# Side-chain swaps in a minibinder against a Methanofollis response regulator receiver protein

The binder covered a surface of the Methanofollis response regulator receiver protein formed by a helix near the N-terminus, together with a loop and the start of a helix near the C-terminus.

Target sequence: MGHNVLVVDDDRVTLEMMDLILHRIGYEPLIPQSIPEALEIARKRRPDLILLDVQMAPVDGWGFLDALLEGRAGADIPVMLFTARHLLPEEYARYGRRVVGVLEKPISPLELKEALDGYFSEGSG

The binder, 67 residues long, met this surface with two helices and began as: MSEEELEDIEMMYEVFEKALKRLEKRIRRNAGFGLNNPELRRYYRRYARRMYRKFYRVLERKLRRRQ

Here is the predicted structure of the unmutated complex.
């Protein structure tokens, strides 16, 4: 039972690591080559979860989330943040109800497995 | 440190090394004109240094949580 996890991050090393980690811990990673491709994958493949980095350029993670919500087809896909910085209070106020969790970088394979297994087991109950 | 935490750290190290190899291979393939130059080596050292810093941060976190 391998849930599809779309990884949205502009750091190629992070994408390579997440590809390997997610496979190893029992998930099926979807690794886009660009932000437009990430939106296309979200809409067409309907992943079970999006791991979204906030600190991206030129479009940051909030810009990606806004674009995803605008399109309707991906608006109900759960989004979990995977980021190195703390969220500002105004970010929490604007987006906090839209995200299902926040994971802090860096993360180990076991830490990621525990977070994802916890999320999916709660969601299935 | 528990056996599970040691295995986790080892897996993280293995994944880091493999990811770095994949990236190196991708760059060499894209730079197929013999970008055998110090700038490419410096680029890899910056990425490796950054990733080792992340690795040590995770290691320190696990050691601080020793219970």
């Amino acid at each position: 039972m391998g849930h599809n996890v779309l990884v949205v991050d502009d750091d190629r090393v992070t994408l390579e690591m997440m590809d390997l980690i997610l496979h190893r811990i029992g998930y099926e990673p979807l690794i886009p080559q660009s932000i437009p491709e990430a939106l296309e994958i979200a809409r067409k493949r309907r992943p079970d979860l999006i791991l979204l980095d906030v600190q991206m350029a030129p479009v940051d993670g909030w810009g990606f989330l806004d674009a995803l919500l605008e399109g309707r087809a991906g608006a109900d896909i759960p989004v979990m943040l995977f980021t190195a910085r703390h969220l500002l209070p105004e970010e929490y106020a604007r987006y906090g109800r839209r995200v299902v969790g926040v994971l802090e970088k860096p993360i180990s394979p076991l830490e990621l497995k525990e977070a994802l297994d916890g999320y999916f087991s709660e969601g299935s109950g | 440190m528990s056996e599970e935490e040691l295995e986790d750290i080892e897996m993280m190290y293995e994944v880091f090394e493999k990811a770095l190899k994949r990236l190196e291979k991708r760059i060499r393939r894209n730079a197929g004109f013999g970008l055998n130059n110090p700038e490419l080596r410096r680029y890899y050292r910056r990425y490796a240094r950054r990733m080792y810093r992340k690795f040590y941060r995770v290691l320190e976190r696990k050691l601080r949580r020793r219970q």

All structures and outcomes here were computed predictions, and none was tested experimentally. Each variant was built on the best design so far and compared with it, and its swaps were carried forward only where stated.

## Arginine 65 to lysine

Changing arginine 65 to lysine gave a variant inferior by the score to the starting design. Arg65, in the binder's second helix, had formed a salt bridge with target Glu111. Lysine kept the charge, yet the variant could not be placed reliably on the target, leaving the cause unclear.

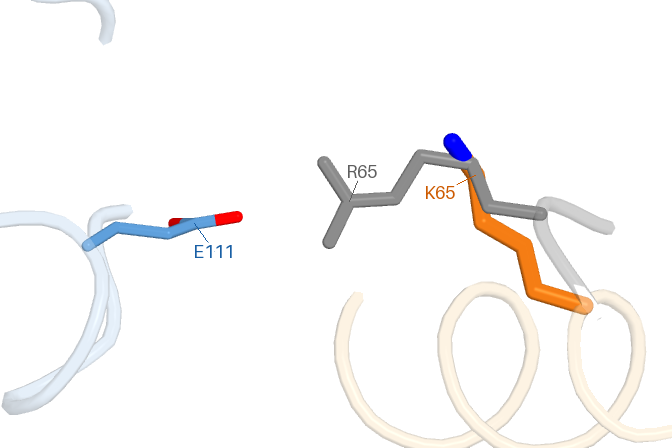
Arginine 65 to lysine beside target Glu111, with the old side chain gray, the new one orange and the target residue blue. Only one of the repeated predictions is pictured each time, with dashes for its possible hydrogen bonds; the discussion ignores those that don't recur across predictions.

## Arginine 50 to leucine and lysine 54 to threonine

Swapping arginine 50 to leucine and lysine 54 to threonine left expected affinity about the same. In the second helix, position 50 traded a salt bridge with target Asp11 for packing against Val13, while position 54 still touched target Pro106. New salt bridges, from binder Arg46 and Arg57 to target Asp11 and Glu104 respectively, may have offset the lost bridge and reduced packing by binder Met51 and Val58.

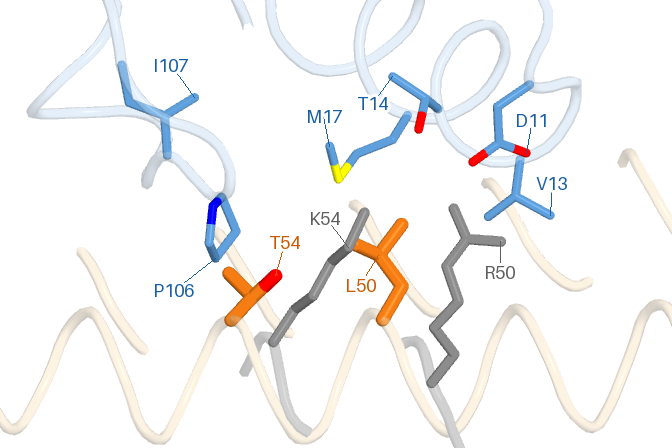
Arginine 50 to leucine and lysine 54 to threonine, with target Asp11, Val13 and Pro106 among the residues drawn.

## Glutamate 4 to glutamine

The modelled interface deteriorated on changing glutamate 4 to glutamine. Glu4, early in the first helix, had rested against target Leu110, close to the like charge of Glu114. Neutralizing it might have been expected to help, but no dependable binding geometry emerged, and the contacts did not explain why.

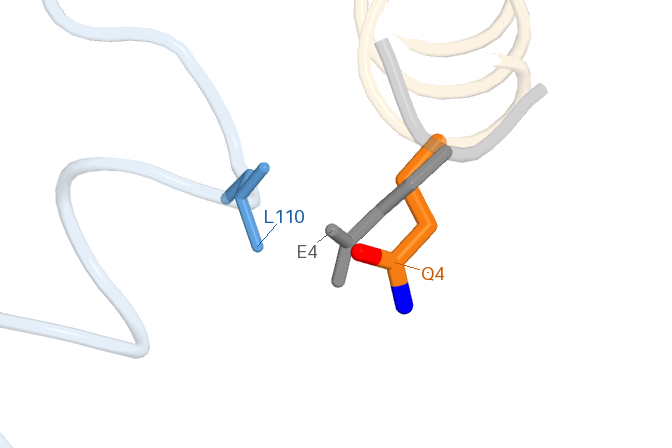
Glutamate 4 to glutamine beside target Leu110.

## Aspartate 8 to asparagine

The swap of aspartate 8 to asparagine was expected to reduce affinity. From the first helix, Asp8 had hydrogen-bonded to target Ser108 and the backbone of Leu110, while the variant's placement was uncertain. A carboxylate suits the exposed backbone NH groups at the start of a helix, and a neutral amide may have served less well.

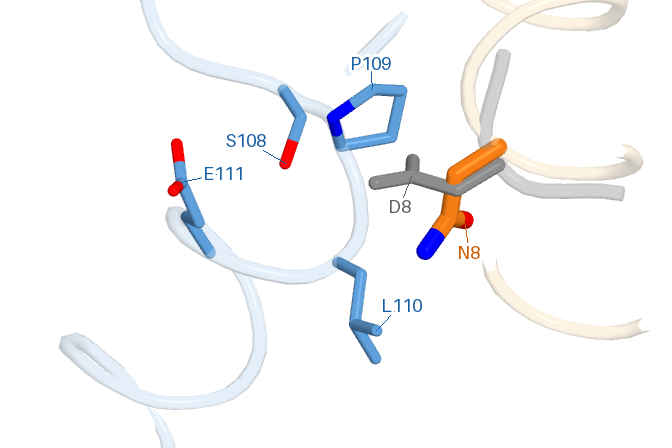
Aspartate 8 to asparagine, with target Ser108, Pro109, Leu110 and Glu111.

## Methionine 11 to tryptophan and arginine 26 to glutamine

A variant combining methionine 11 to tryptophan with arginine 26 to glutamine was inferior by the score. In the first helix, Met11 had lain against target Arg24 and Pro109, and binder Arg26 had formed a salt bridge with target Glu16. The new complex was too uncertain to interpret, so either the bulky ring or the lost charge could have been responsible.

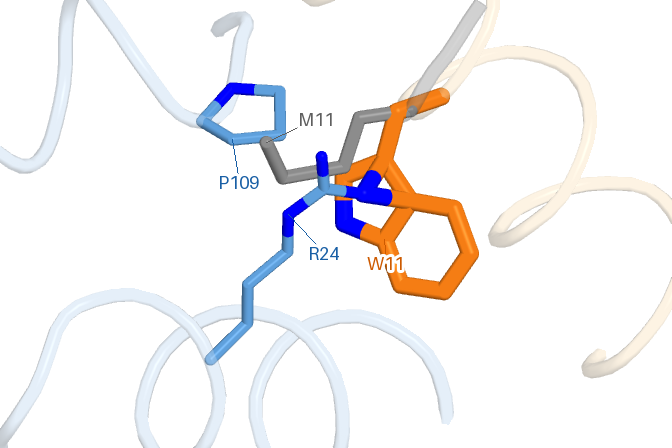
Methionine 11 to tryptophan near target Arg24 and Pro109.

## Arginine 61 to histidine

With arginine 61 changed to histidine, the modelled interface deteriorated. Arg61 had linked the second helix to the target through a hydrogen bond to the Pro106 backbone and a salt bridge with Glu111. The variant had no well-defined placement, suggesting that this design depended on links that the shorter, mostly neutral histidine could not fully replace.

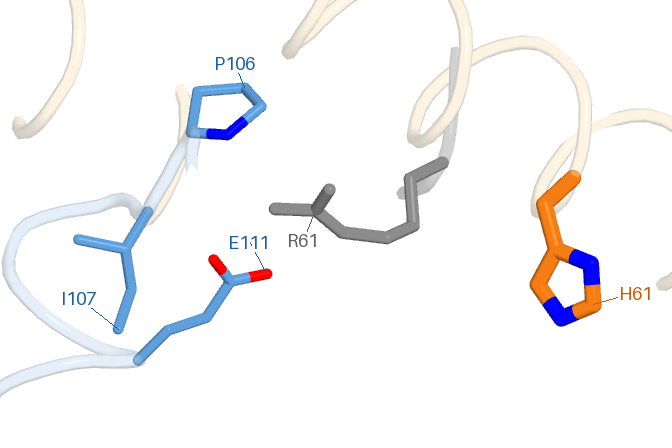
Arginine 61 to histidine, laid onto the earlier design's pose, with target Pro106, Ile107 and Glu111.

## Glutamate 4 to alanine and arginine 66 to phenylalanine

Together, glutamate 4 to alanine and arginine 66 to phenylalanine were far superior by the score, and both were carried forward. Ala4 only grazed target Leu110 and brought no charge near Glu114, while binder position 66, in the second helix, had no lasting target contact before or after. Elsewhere, binder Met11 gained packing with target Leu110 and binder Lys54 a hydrogen bond to target Thr14. Binder Arg26 no longer sat near the like charge of target Arg12, although binder Met51 lost contact with target Met17.

Reduced repulsion may have contributed, but glutamine had also removed the charge at position 4, with the opposite outcome. The contacts did not fully explain so large a gain, and neither swap could be credited alone.

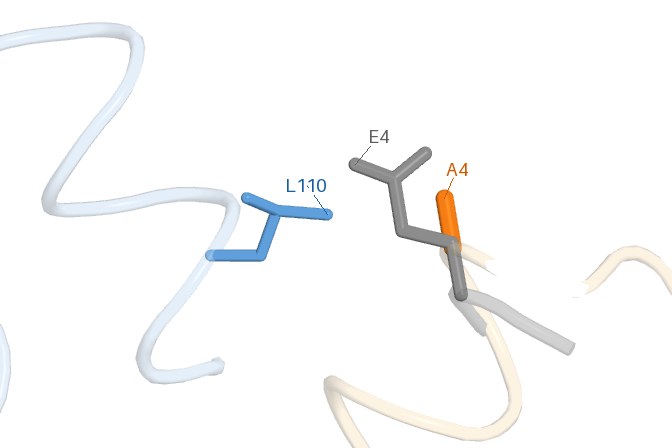
Glutamate 4 to alanine beside target Leu110.

## Arginine 22 to lysine and tyrosine 47 to threonine

Changing arginine 22 to lysine and tyrosine 47 to threonine was expected to reduce affinity. In the first helix, Lys22 kept contact with target Leu20 but lost the salt bridge to Asp19. In the second, Tyr47 had packed against target Arg12 and Val13 and hydrogen-bonded to Glu16 and the Arg12 backbone, whereas threonine merely brushed Val13. Both replacements probably lacked reach, though their effects were not separated.

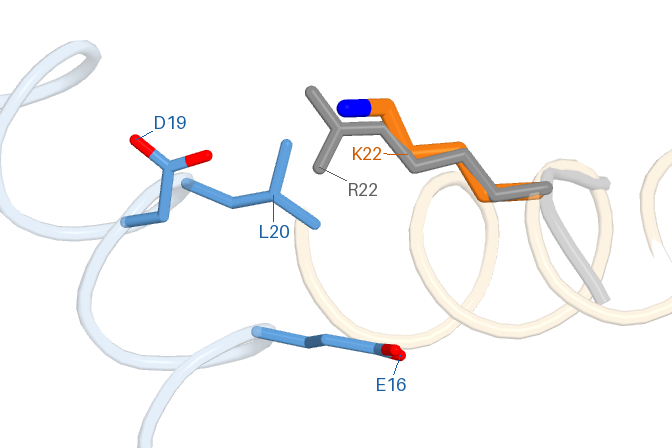
Arginine 22 to lysine, with target Glu16, Asp19 and Leu20.

## Valine 58 to threonine

On swapping valine 58 to threonine, the modelled interface deteriorated sharply. Val58, in the second helix, had sat against target Pro106 and Ser108, and the variant could not be positioned with confidence. Threonine has nearly the same shape, so the likely cost was putting a hydroxyl where a methyl group had been sheltered from water.

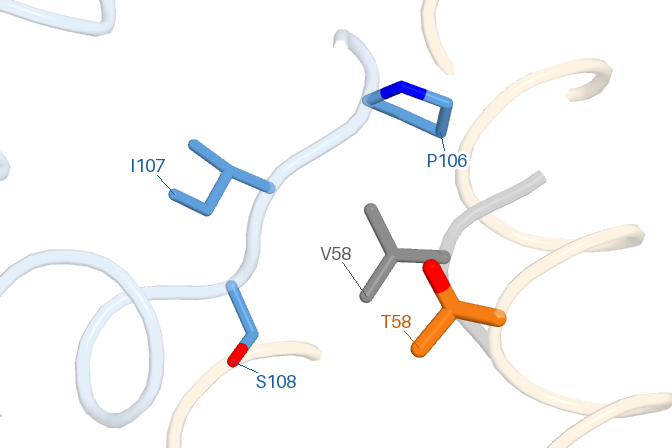
Valine 58 to threonine, overlaid on the earlier design's pose, with target Pro106, Ile107 and Ser108.

## Lysine 62 to isoleucine

The swap of lysine 62 to isoleucine was expected to enhance affinity and was retained. Lys62 had scarcely reached target Ser108 and Glu111, whereas isoleucine settled against Ser108. Binder Arg65 gained packing and a salt bridge with target Glu111, although binder Val58 lost contact with target Pro106. A less flexible, nonpolar side chain may have seated this end of the second helix more firmly.

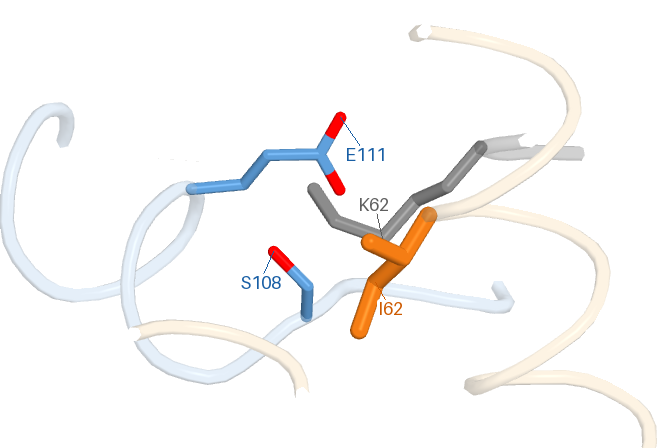
Lysine 62 to isoleucine near target Ser108 and Glu111.

## Lysine 54 to phenylalanine

Changing lysine 54 to phenylalanine improved the modelled interface, and this variant became the best design so far. Lys54 had lain along target Val13, Thr14 and Met17, with a salt bridge to Asp11 and a hydrogen bond to Thr14. The ring instead packed against target Thr14, Met17 and Ile21, and binder Val58 gained contact with target Ile107. Covering the nonpolar face of the target helix apparently outweighed the lost polar bonds.

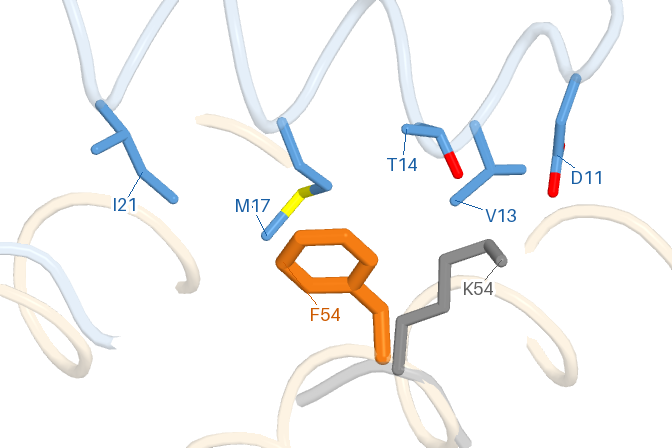
Lysine 54 to phenylalanine, with target Asp11, Val13, Thr14, Met17 and Ile21.

## Glutamate 7 to leucine

The variant carrying glutamate 7 to leucine was comparable by the score. Neither side chain at this first-helix position engaged the target steadily, so the added nonpolar surface presumably had nothing to cover.

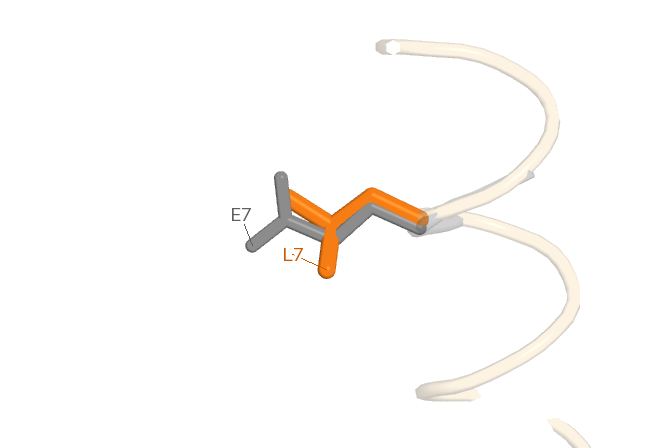
Glutamate 7 to leucine, with no target residue close enough to be drawn.

## Arginine 57 to leucine and arginine 65 to lysine

With arginine 57 to leucine and arginine 65 to lysine, expected affinity hardly moved. Binder Leu57 preserved the contact with target Pro106, and binder Lys65 kept both packing and the salt bridge with target Glu111, although binder Phe54 lost contact with target Thr14. Lysine at position 65 had been unfavorable in the starting design, so its tolerance here probably reflected the intervening swaps or the accompanying leucine.

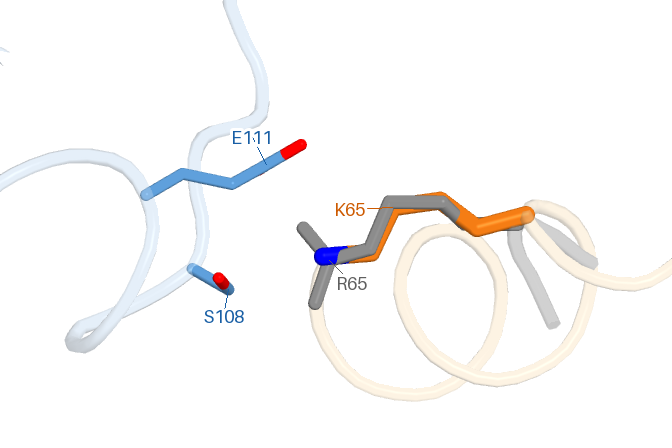
Arginine 65 to lysine near target Ser108 and Glu111.

## Methionine 12 to leucine

Swapping methionine 12 to leucine was expected to reduce affinity greatly. Met12, in the first helix, had nestled against target Ile21 and Pro109, whereas the variant found no reliable placement. Leucine is also nonpolar, so the likely problem was shape: its branched side chain may not have fitted where slender, flexible methionine did.

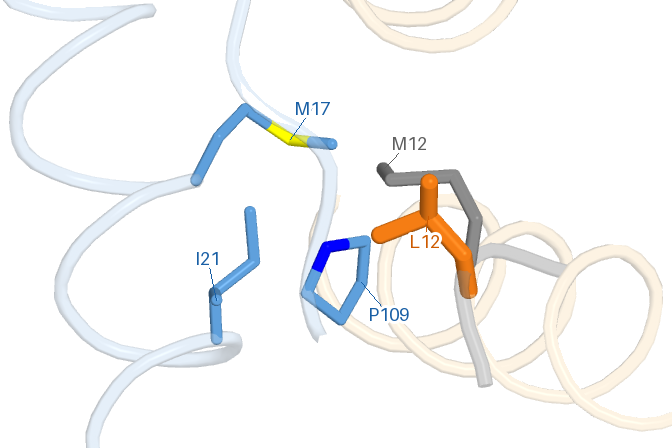
Methionine 12 to leucine, superimposed on the earlier design's pose, with target Met17, Ile21 and Pro109.

## Arginine 61 to histidine, revisited

When arginine 61 to histidine was repeated on the best design so far, the modelled interface held about level. Histidine still packed against target Pro106 and Glu111, with a hydrogen bond to Glu111 replacing the salt bridge. Binder Glu7 gained contact with target Leu110, while binder Arg57 and Val58 lost contact with target Pro106 and Ile107 respectively. The swaps retained since the earlier attempt may have made the arginine dispensable.

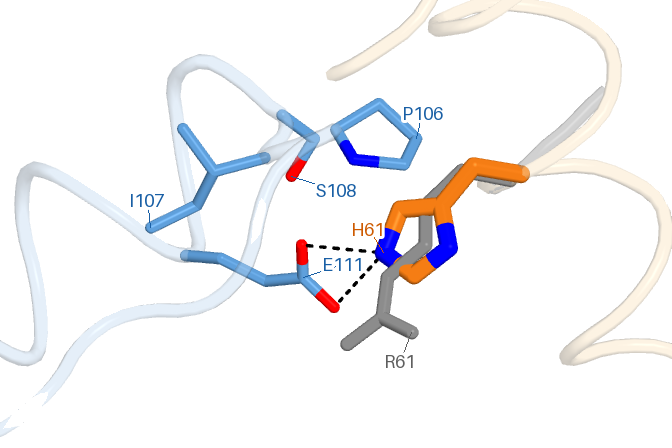
Arginine 61 to histidine, with target Pro106, Ile107, Ser108 and Glu111.

## Arginine 53 to glutamate

Changing arginine 53 to glutamate left expected affinity essentially unchanged. This second-helix position made no persistent target contact with either side chain, which probably explained why reversing its charge was tolerated.

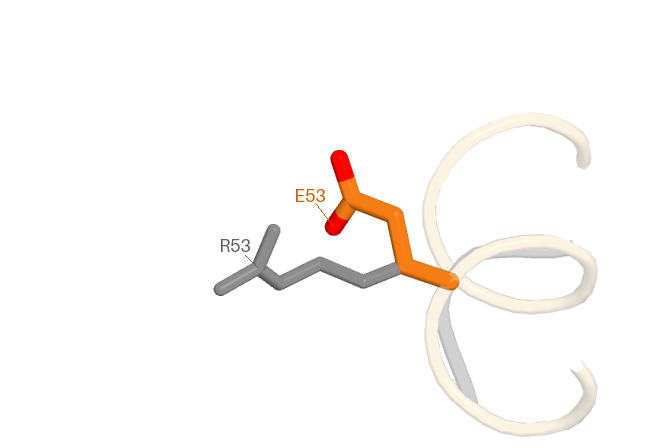
Arginine 53 to glutamate, with no target residue near enough to be shown.

## Arginine 29 to alanine

The arginine 29 to alanine variant was about equal by the score. Neither residue at this first-helix position touched the target consistently, so the long side chain apparently added little to the interface.

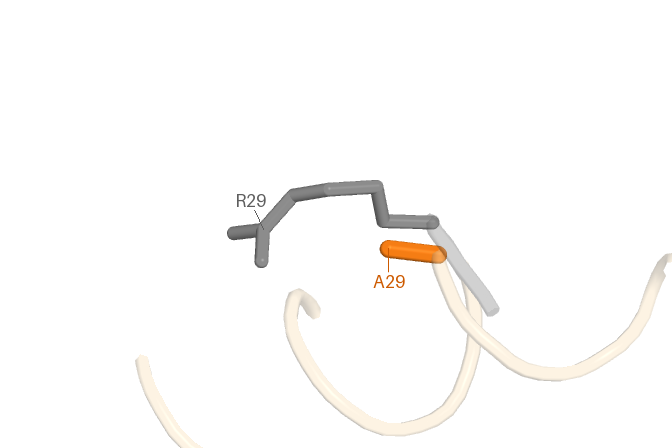
Arginine 29 to alanine, with no target residue close enough to appear.

## The resulting design

The best design overall combined glutamate 4 to alanine, lysine 54 to phenylalanine, lysine 62 to isoleucine and arginine 66 to phenylalanine. It was far superior to the starting design by the score, and its interface was predicted with confidence.

Final sequence: MSEAELEDIEMMYEVFEKALKRLEKRIRRNAGFGLNNPELRRYYRRYARRMYRFFYRVLERILRRFQ

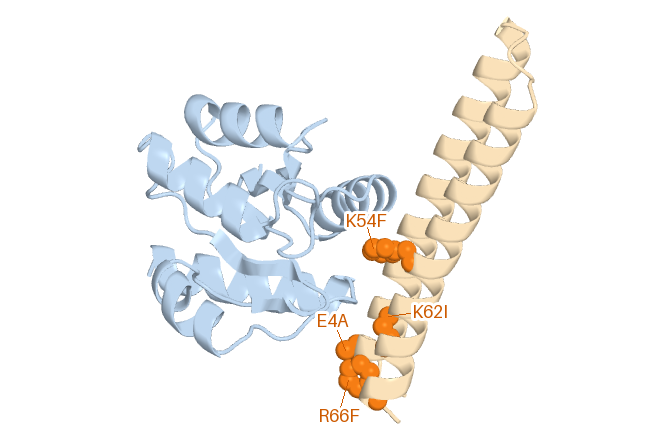
The final complex, with the target pale blue, the binder pale orange and the side chains that differ from the start as orange spheres.

## What the predictions favored

The predictions favored a closely fitted nonpolar center: an aromatic ring at binder position 54 against target Met17 and Ile21, methionine at 12 against target Ile21 and Pro109, and valine at 58 and isoleucine at 62 over the target loop around Ser108. Binder Met11 and Val15 extended this packing.

Around that center, they favored a carboxylate at binder position 8 for target Ser108 and the Leu110 backbone. Long side chains at binder Arg22 and Tyr47, reaching toward target Glu16 and Asp19, also appeared useful, though they were only tested together. Arginines at binder positions 61 and 65 suited target Glu111, with histidine and lysine respectively tolerated only in the improved design. Alanine at 4 and phenylalanine at 66 were supported only as a pair.

The predictions argued most strongly against leucine at binder position 12 and a hydroxyl at 58, and also against amides at 4 and 8 and the pairing of tryptophan at 11 with glutamine at 26. Swaps at 7, 29 and 53, which lacked lasting target contacts, offered no predicted gain.